# Editing a nanobody against a Eubacteriales helix-turn-helix protein

The target, a helix-turn-helix protein from Eubacteriales, or possibly one domain of it: MLDYIVIGSRIRKFRQERGITQEDLAFQVNTSTAYISNIERGIKKPSLQKLAEIADVLHVTVNDFIYISPSTANPNFDRDLQYMISMCTPEKQRKITKNIAEIIKMFLSE

The starting binder, a 124-residue nanobody: QVQLQESGGGLVQAGESLRLSCAASGGTDSIKKMGWFRQAPGKEREFVASITVSDGKTYAMDFVKGRFTISRDNSKNTLYLQMNSLKPEDTAVYYCAASVYYYDGWFRYFKVYWGQGTQVTVSS

Backbone model:
Amino acid sequence: MLDYIVIGSRIRKFRQERGITQEDLAFQVNTSTAYISNIERGIKKPSLQKLAEIADVLHVTVNDFIYISPSTANPNFDRDLQYMISMCTPEKQRKITKNIAEIIKMFLSE
Amino acid sequence: QVQLQESGGGLVQAGESLRLSCAASGGTDSIKKMGWFRQAPGKEREFVASITVSDGKTYAMDFVKGRFTISRDNSKNTLYLQMNSLKPEDTAVYYCAASVYYYDGWFRYFKVYWGQGTQVTVSS
């Protein structure tokens, strides 16, 4: 059973973290601002296709909206890092990944 | 930095047609999507129609489907909204919107730019 109040609150959280207005999100996924607001409030039950479109705009996955983890200290840390990296050009992503690998190697060697 | 200027609004009778234009300038190569919104008196601004720049795919909300047609002239960076069979309910300020990729030096994100609006009034 999907919990649309939880799904809606996660959509709002990811959207707000990215500085995207409800109006901007509605524009990106071809719907009304009212519909986005009602999804975020858990009033409307979006289709899987619409959830996938929203996830793509927010650079997350549908699973990030629907999965309920039994235990999390900071459930969004890895997702927030992935989002920051995804906002870079592919060239910069490669440079960042290379540098992170070198840093990790430094800490693993002893 | 993207600038949008709407034109073509005016006063018309129910059943008549209008064509709105939106000229885009400044950084237009980064525009990924353009569209029209409208705001009736006392109401929130609402999405009307959009067009994807890369493939020309269009979408229109059900309340205007079959009556309004969105199109774009790529060579002039101009967006159009052909509005047919106008109803008094279509009375609103119509806004042009453009969605762009934007880099702040580290991150790529979307930003939406808006025009000033053009008034469309449909009398019965």
């Amino acid at each position: 059973m999907l919990d649309y109040i939880v799904i809606g609150s996660r959509i709002r959280k990811f959207r707000q973290e990215r500085g995207i207005t409800q109006e901007d999100l509605a524009f990106q996924v071809n719907t009304s601002t009212a519909y986005i607001s009602n999804i975020e409030r858990g009033i409307k039950k979006p289709s899987l296709q619409k959830l996938a479109e929203i996830a793509d705009v927010l650079h997350v996955t549908v699973n990030d909206f629907i999965y309920i983890s039994p235990s999390t200290a900071n459930p969004n840390f890895d997702r927030d890092l992935q989002y920051m990296i995804s906002m870079c050009t592919p060239e910069k992503q490669r440079k960042i990944t290379k540098n992170i690998a070198e840093i990790i190697k430094m800490f693993l060697s002893e | 930095q993207v600038q949008l200027q709407e034109s073509g609004g005016g006063l018309v009778q129910a059943g008549e047609s209008l064509r709105l234009s939106c000229a885009a300038s400044g950084g237009t190569d980064s525009i990924k999507k353009m569209g029209w919104f409208r705001q009736a008196p006392g109401k929130e601004r609402e999405f009307v129609a959009s067009i994807t720049v890369s493939d020309g795919k269009t979408y229109a909300m059900d309340f205007v489907k079959g009556r309004f047609t969105i199109s774009r002239d790529n060579s002039k960076n101009t967006l159009y909204l052909q509005m047919n069979s106008l109803k008094p309910e279509d009375t609103a300020v119509y806004y042009c919107a453009a969605s762009v990729y934007y880099y702040d030096g580290w991150f790529r994100y979307f930003k939406v730019y808006w025009g000033q609006g053009t008034q469309v009034t449909v009398s019965s």

The site centred on a target helix bearing Glu23, Asp24, Phe27 and Gln28, followed by a loop with Asn30 and Thr31. The binder surrounded the Phe27 ring with Lys33, Phe37, Phe47, Ala97, Ser99 and Val112. Its framework Arg45 formed a salt bridge with the target's Glu23, while its CDR3 loop reached Met84 and Met87 on another target helix.

All structures and outcomes here were computed, not measured in an experiment. A script chose the edits, applying each set to the running best. Numbering is sequential along each chain and follows no antibody scheme.

## Step 1: R108L

With R108L, the binder's predicted hold on the target was about unchanged. In CDR3, Arg108 had rested against the target's Met87 and shared a backbone hydrogen bond with it. The pose shifted, and leucine lay against the target's His59 instead, perhaps an even trade. The starting design remained the running best.

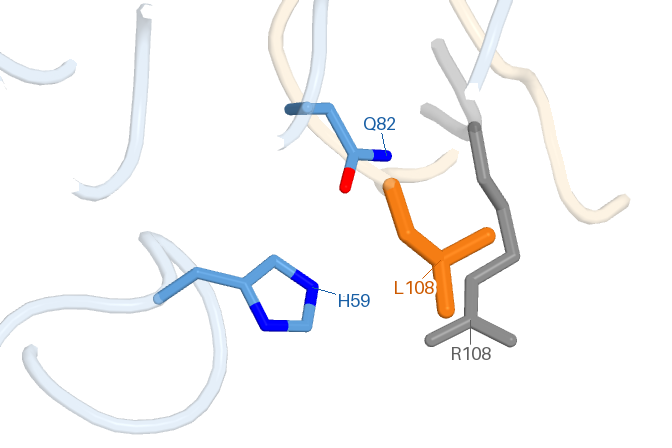
R108L near the target's His59 and Gln82, with the old side chain gray, the new one orange and target residues blue. Each close-up shows one of several predicted models, with close polar atoms joined by dashes; the text counts only contacts that most of the models share.

## Step 2: S50W

Against the running best, S50W likely lost heavily on binding. Ser50, in CDR2, had hydrogen-bonded to the target's Asn30. With tryptophan, the complex could not be modelled reliably, suggesting that its double ring had no room there. The edit was dropped.

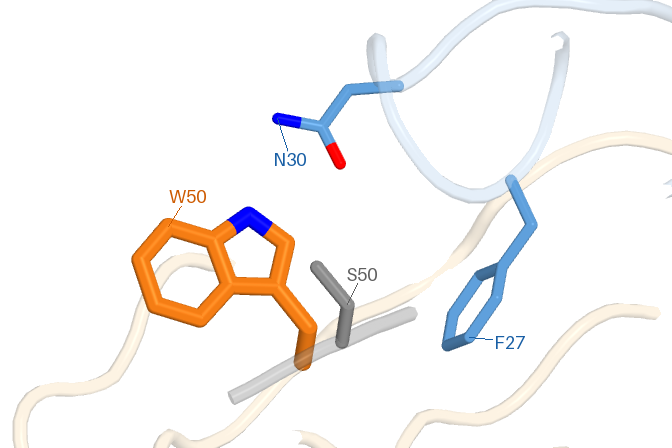
S50W beside the target's Phe27 and Asn30.

## Step 3: K33Q

The binder carrying K33Q was predicted to fall far short of the running best. Lys33, in CDR1, had lain against the target's Phe27 and hydrogen-bonded to Asn30 and the backbone of Phe27 and Gln28. No convincing pose emerged with glutamine, which is shorter and uncharged and probably could not reach all those partners. Lysine stayed.

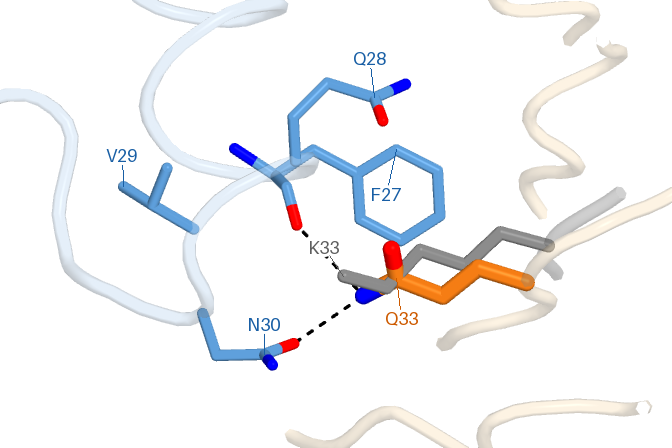
K33Q with the target's Phe27, Gln28, Val29 and Asn30.

## Step 4: Y109W

For Y109W, the computed verdict was neutral. CDR3's Tyr109 had only grazed the target's Met87, whereas tryptophan spread across Arg18, Ile20 and His59. Meanwhile, the binder's Phe37 lost contact with the target's Glu23, which may have offset the extra packing. The edit was not kept.

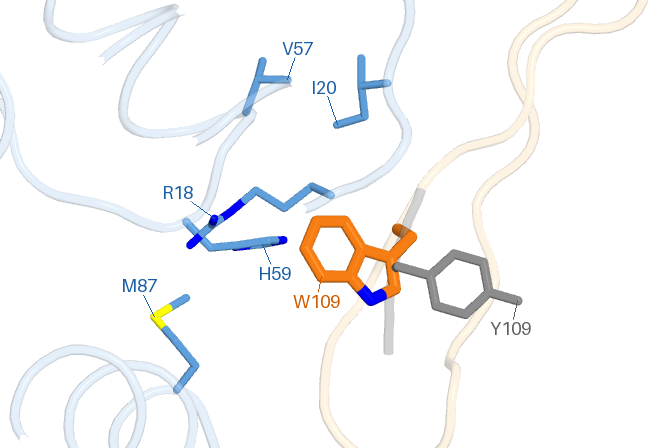
Y109W with the target's Arg18, Ile20, Val57, His59 and Met87.

## Step 5: S50T

With S50T, the predicted hold loosened sharply. Threonine retains the hydroxyl that the binder's Ser50 offered to the target's Asn30, yet it gave no dependable pose. Even one added methyl group seemed too much, and serine stayed.

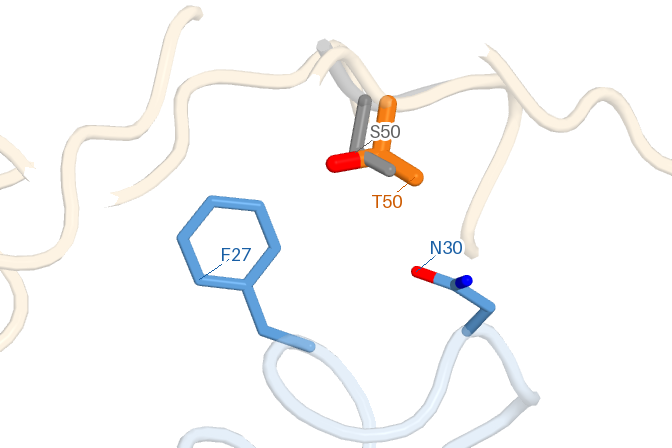
S50T beside the target's Phe27 and Asn30.

## Step 6: S99Y

S99Y likely lost to the running best by a wide margin. Ser99, in CDR3, had touched the target's Phe27 and hydrogen-bonded to Gln28. Tyrosine left the binding mode uncertain, plausibly because its hydroxyl sits at the far end of a ring too large for that spot. It was discarded.

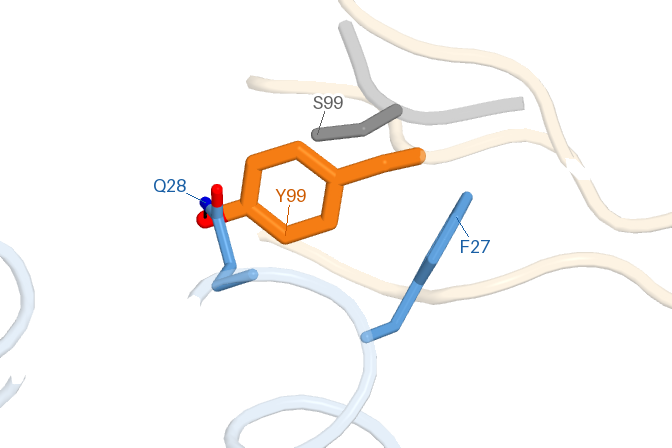
S99Y beside the target's Phe27 and Gln28.

## Step 7: S50E/F107P/V112I

The binder carrying S50E/F107P/V112I badly underperformed the running best in predicted binding, with no trustworthy pose. The edits replaced Ser50's hydrogen bond partner for the target's Asn30 with a larger acid, removed the CDR3 ring that covered the target's Met84 and Met87, and enlarged the CDR3 valine facing its Asp24 and Phe27. Earlier steps made S50E a suspect, but the effects could not be separated. None was kept.

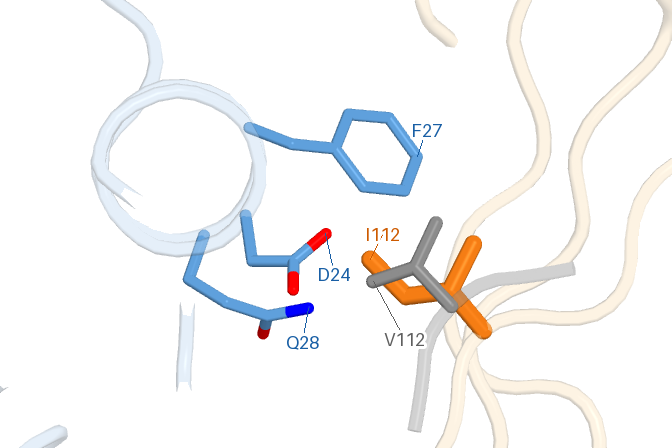
V112I with the target's Asp24, Phe27 and Gln28.

## Step 8: S99R

For S99R, the computed verdict was a large loss. Arginine can donate hydrogen bonds, but it is far longer than the serine that fitted against the target's Phe27 and Gln28. The model found no credible placement, again suggesting crowding, and the edit was dropped.

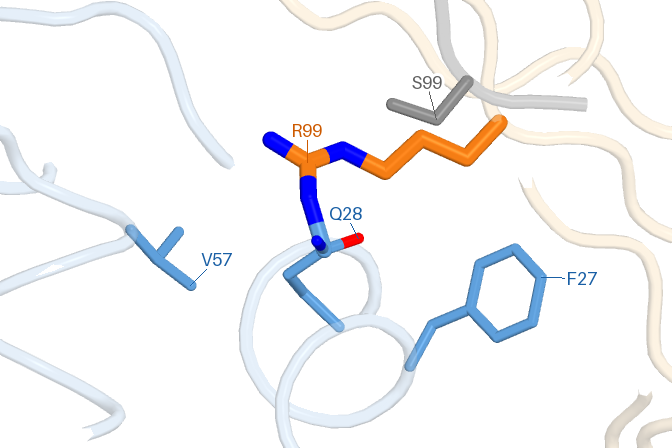
S99R with the target's Phe27, Gln28 and Val57.

## Step 9: V112K

With V112K, the predicted hold loosened. Lysine preserved valine's contacts with the target's Asp24 and Phe27, and added salt bridges to Glu23 and Asp24 plus a hydrogen bond to the Glu23 backbone. The pose shifted, bringing the binder's Lys33 against the target's Gln28 and its Tyr103 against the target's Tyr83 and Met87.

These gains did not explain the loss, though stripping water from charged groups can cost more than their pairing returns. Valine stayed.

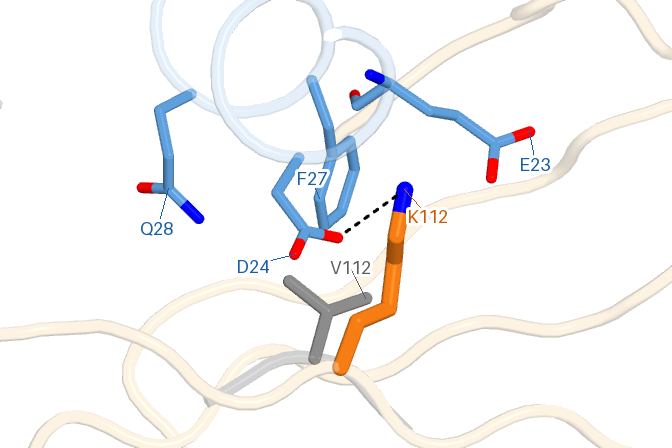
V112K with the target's Glu23, Asp24, Phe27 and Gln28.

## Step 10: Y101E

Against the running best, Y101E likely won on binding. Neither tyrosine nor glutamate at this CDR3 position touched the target consistently, so the contacts offered no explanation. An indirect effect on loop shape or overall charge was possible. The Y101E design became the running best.

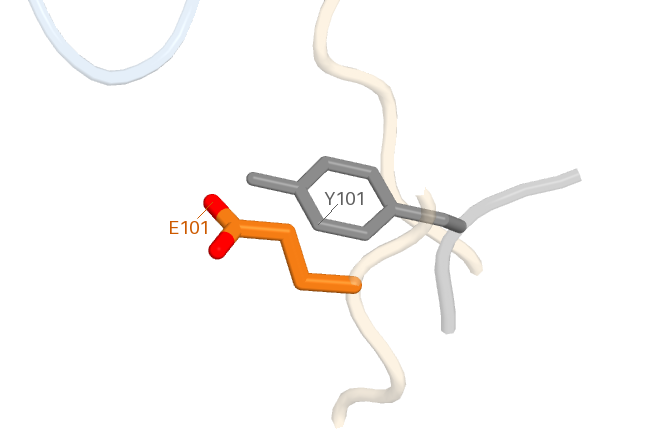
Y101E, with no target residue close enough to be drawn.

## Step 11: R108P

The binder carrying R108P was predicted to outperform the running best. By now, its Arg108 only brushed the target's His59. Proline settled against that histidine, and the binder's Phe110 gained contact with the target's Asp24.

Leucine had also reached His59 without a gain, albeit in an earlier design, so proline's ability to restrain the loop backbone may have mattered. R108P was carried forward with Y101E.

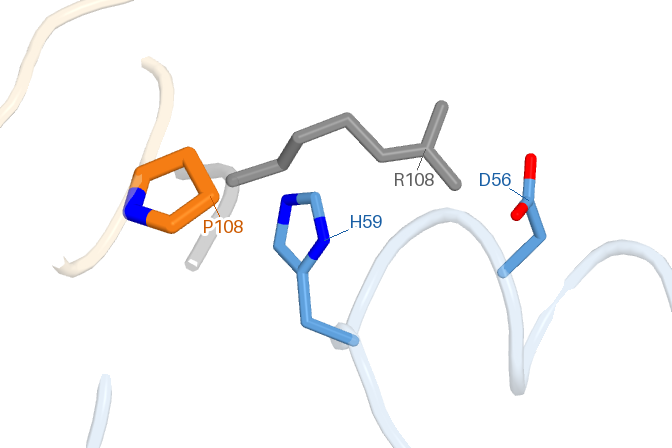
R108P near the target's Asp56 and His59.

## Step 12: Y109N

For Y109N, the computed verdict was a draw. The binder's Tyr109 had no lasting target contact at this stage. Asparagine hydrogen-bonded to the backbone of the target's Arg18, and the binder's Pro108 backbone also bonded to that residue. Such bonds may merely have replaced bonds to water. The running best stood.

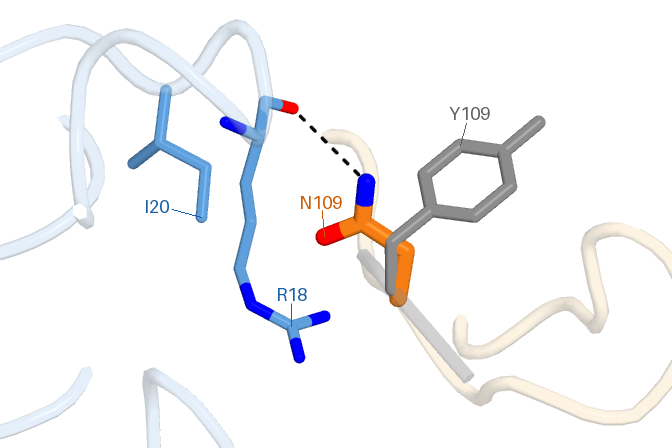
Y109N beside the target's Arg18 and Ile20.

## Step 13: S99L

With S99L, the predicted hold weakened greatly. Leucine touched the target's Phe27 and Gln28 but could not make serine's hydrogen bond to Gln28. The binder's Phe110 also came away from the target's Ile20, Asp24 and Val57, as though the added bulk had pried CDR3 loose. Serine stayed.

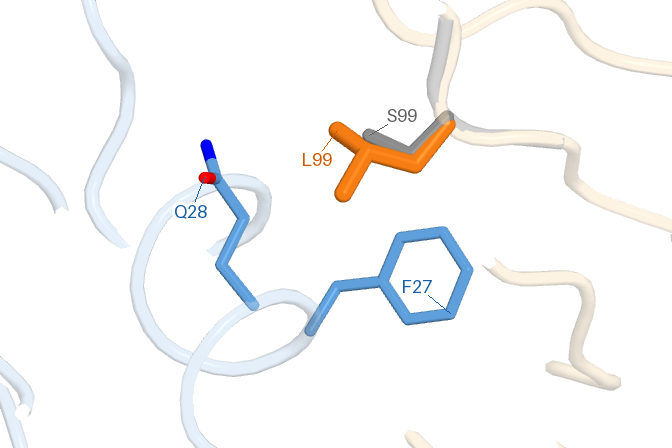
S99L beside the target's Phe27 and Gln28, with the old binder laid onto the new pose.

## Step 14: G35S/A98G/V112I

Against the running best, G35S/A98G/V112I likely lost heavily on binding. Gly35 in CDR1 and Ala98 in CDR3 had skimmed the target's Phe27, while Val112 pressed against both Phe27 and Asp24. No reliable pose formed, perhaps because the lining around the ring had been reshaped. Blame could not be assigned to one edit, and all were dropped.

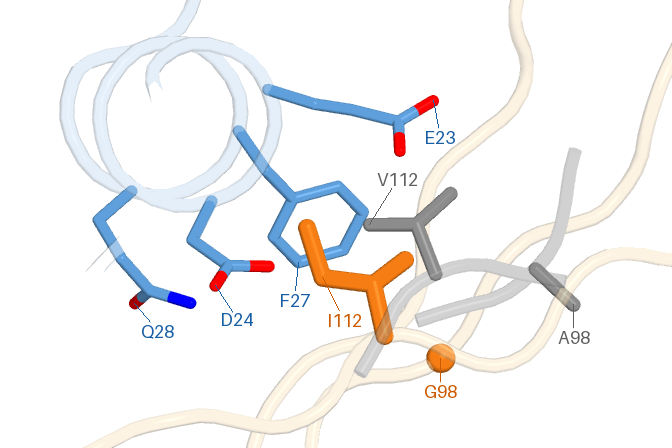
V112I and A98G with the target's Glu23, Asp24, Phe27 and Gln28.

## Step 15: W106R

The binder carrying W106R roughly matched the running best in predicted binding. CDR3's Trp106 had no regular partner on the target, and arginine made only glancing contact with its Tyr83 and Met84. The position seemed too peripheral to matter much, and the running best was unchanged.

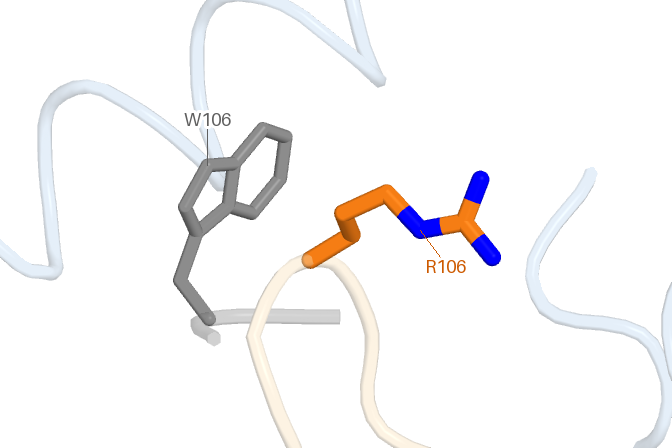
W106R, with the old binder laid onto the new pose and no target residue close enough to be drawn.

## Step 16: W106R/F107R/Y109N

For W106R/F107R/Y109N, the computed verdict was a gain. None of the three outgoing CDR3 aromatics held a steady target contact in the running best. Arg107 now formed a salt bridge with the target's Asp80 and lay along its Arg18, despite their like charges. Asn109 hydrogen-bonded to that arginine's backbone, and Arg106 grazed the target's Asp80 and Tyr83.

W106R and Y109N had each tied alone, which pointed toward F107R. It was never tested singly, however, and may have needed its neighbours. All three were carried forward.

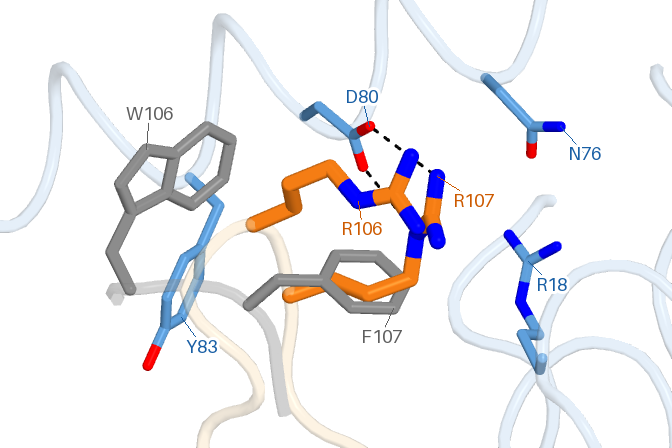
F107R and W106R with the target's Arg18, Asn76, Asp80 and Tyr83, the old binder laid onto the new pose.

## Step 17: S50G

With S50G, the predicted hold was essentially unchanged. Glycine gave up the hydrogen bond to the target's Asn30. Elsewhere, the binder's Phe47 lost the target's Thr31, while its Asn109 gained packing against the target's Arg18. Set beside the threonine and tryptophan results, this suggested that small size mattered more at position 50 than the bond did. The running best kept serine.

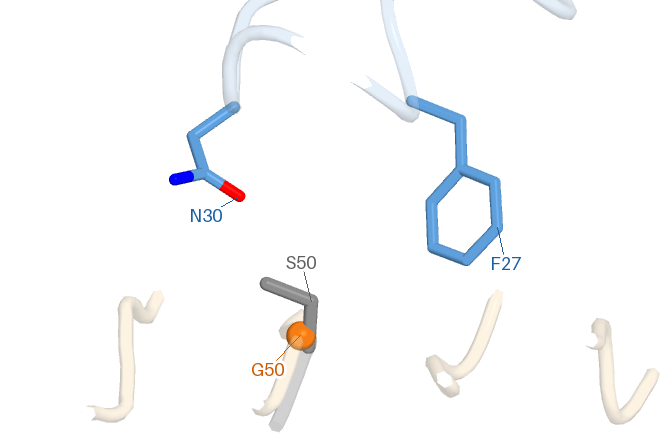
S50G beside the target's Phe27 and Asn30.

## Step 18: R106K

R106K likely tied with the running best on binding. The binder's arginine had lightly touched the target's Asp80 and Tyr83, and lysine brushed only Asp80. Both are flexible and positive, and neither was closely engaged, which fitted a tolerant position. Arginine stayed.

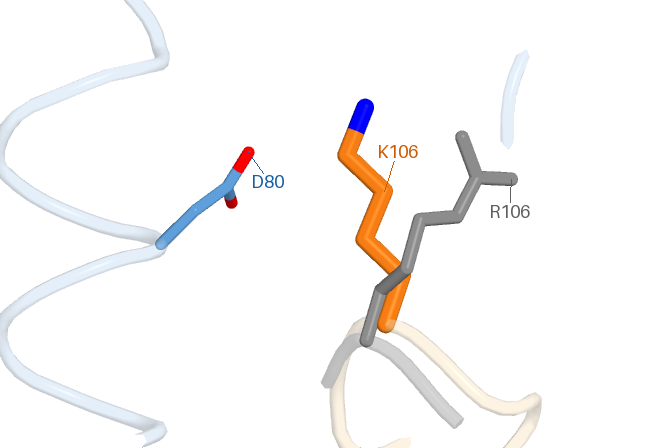
R106K near the target's Asp80.

## Step 19: Y59D

The binder carrying Y59D was predicted to underperform the running best. Tyr59, in CDR2, had leaned on the target's Asn30, and aspartate kept that contact while adding a hydrogen bond. In the framework, Phe37 gained the target's Ala26 and Trp114 bonded to its Asp24.

However, the binder's Phe37, Phe47 and Met61 lost their contacts with the target's Glu23, Phe27 and Thr31, respectively. That lost packing probably outweighed the new bonds, and the edit was dropped.

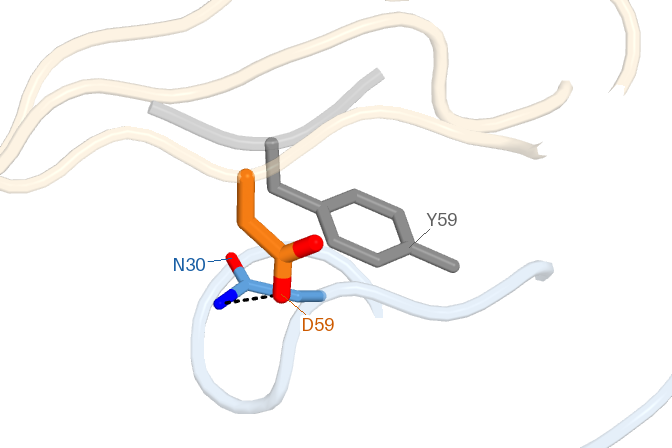
Y59D beside the target's Asn30.

## The overall best design

The best design came from step 16 and carried Y101E/W106R/F107R/R108P/Y109N, all in CDR3. It was predicted to bind far better than the start, with a confidently modelled interface.

Its sequence: QVQLQESGGGLVQAGESLRLSCAASGGTDSIKKMGWFRQAPGKEREFVASITVSDGKTYAMDFVKGRFTISRDNSKNTLYLQMNSLKPEDTAVYYCAASVEYYDGRRPNFKVYWGQGTQVTVSS

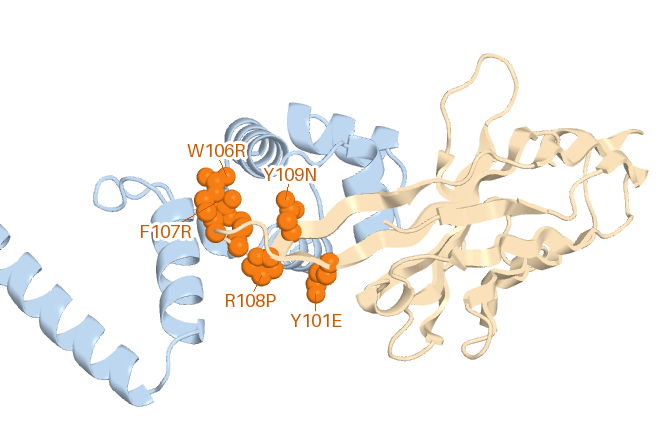
The whole final complex, with the target pale blue, the binder pale orange and the side chains that differ from the start as orange spheres.

## What this target wants from a binder

The predictions favored preserving the fit around the target's Phe27, Gln28 and Asn30. On the binder, that meant lysine at 33, serine at 99, serine or glycine at 50, a compact valine at 112 and tyrosine at 59. The framework's Phe37, Phe47, Met61 and Trp114 supplied packing and Arg45 paired with the target's Glu23, although none of these was varied.

The room for improvement lay in CDR3. The models favored glutamate at 101, for unclear reasons, and proline at 108 against the target's His59 and Tyr83. They also favored Arg107, facing the target's Asp80, in combination with Asn109 and a positive residue at the tolerant position 106. In that arrangement, the binder's Phe110 covered the target's Ile20, Asp24, Gln28 and Val57, and its Tyr103 met the target's Tyr83 and Met87.

The predictions argued against enlarging binder positions 50 or 99, swapping Lys33 for glutamine, or placing lysine at 112 or aspartate at 59. Extra hydrogen bonds and salt bridges were no guarantee of a predicted gain, especially when the pose or the surrounding packing changed with them.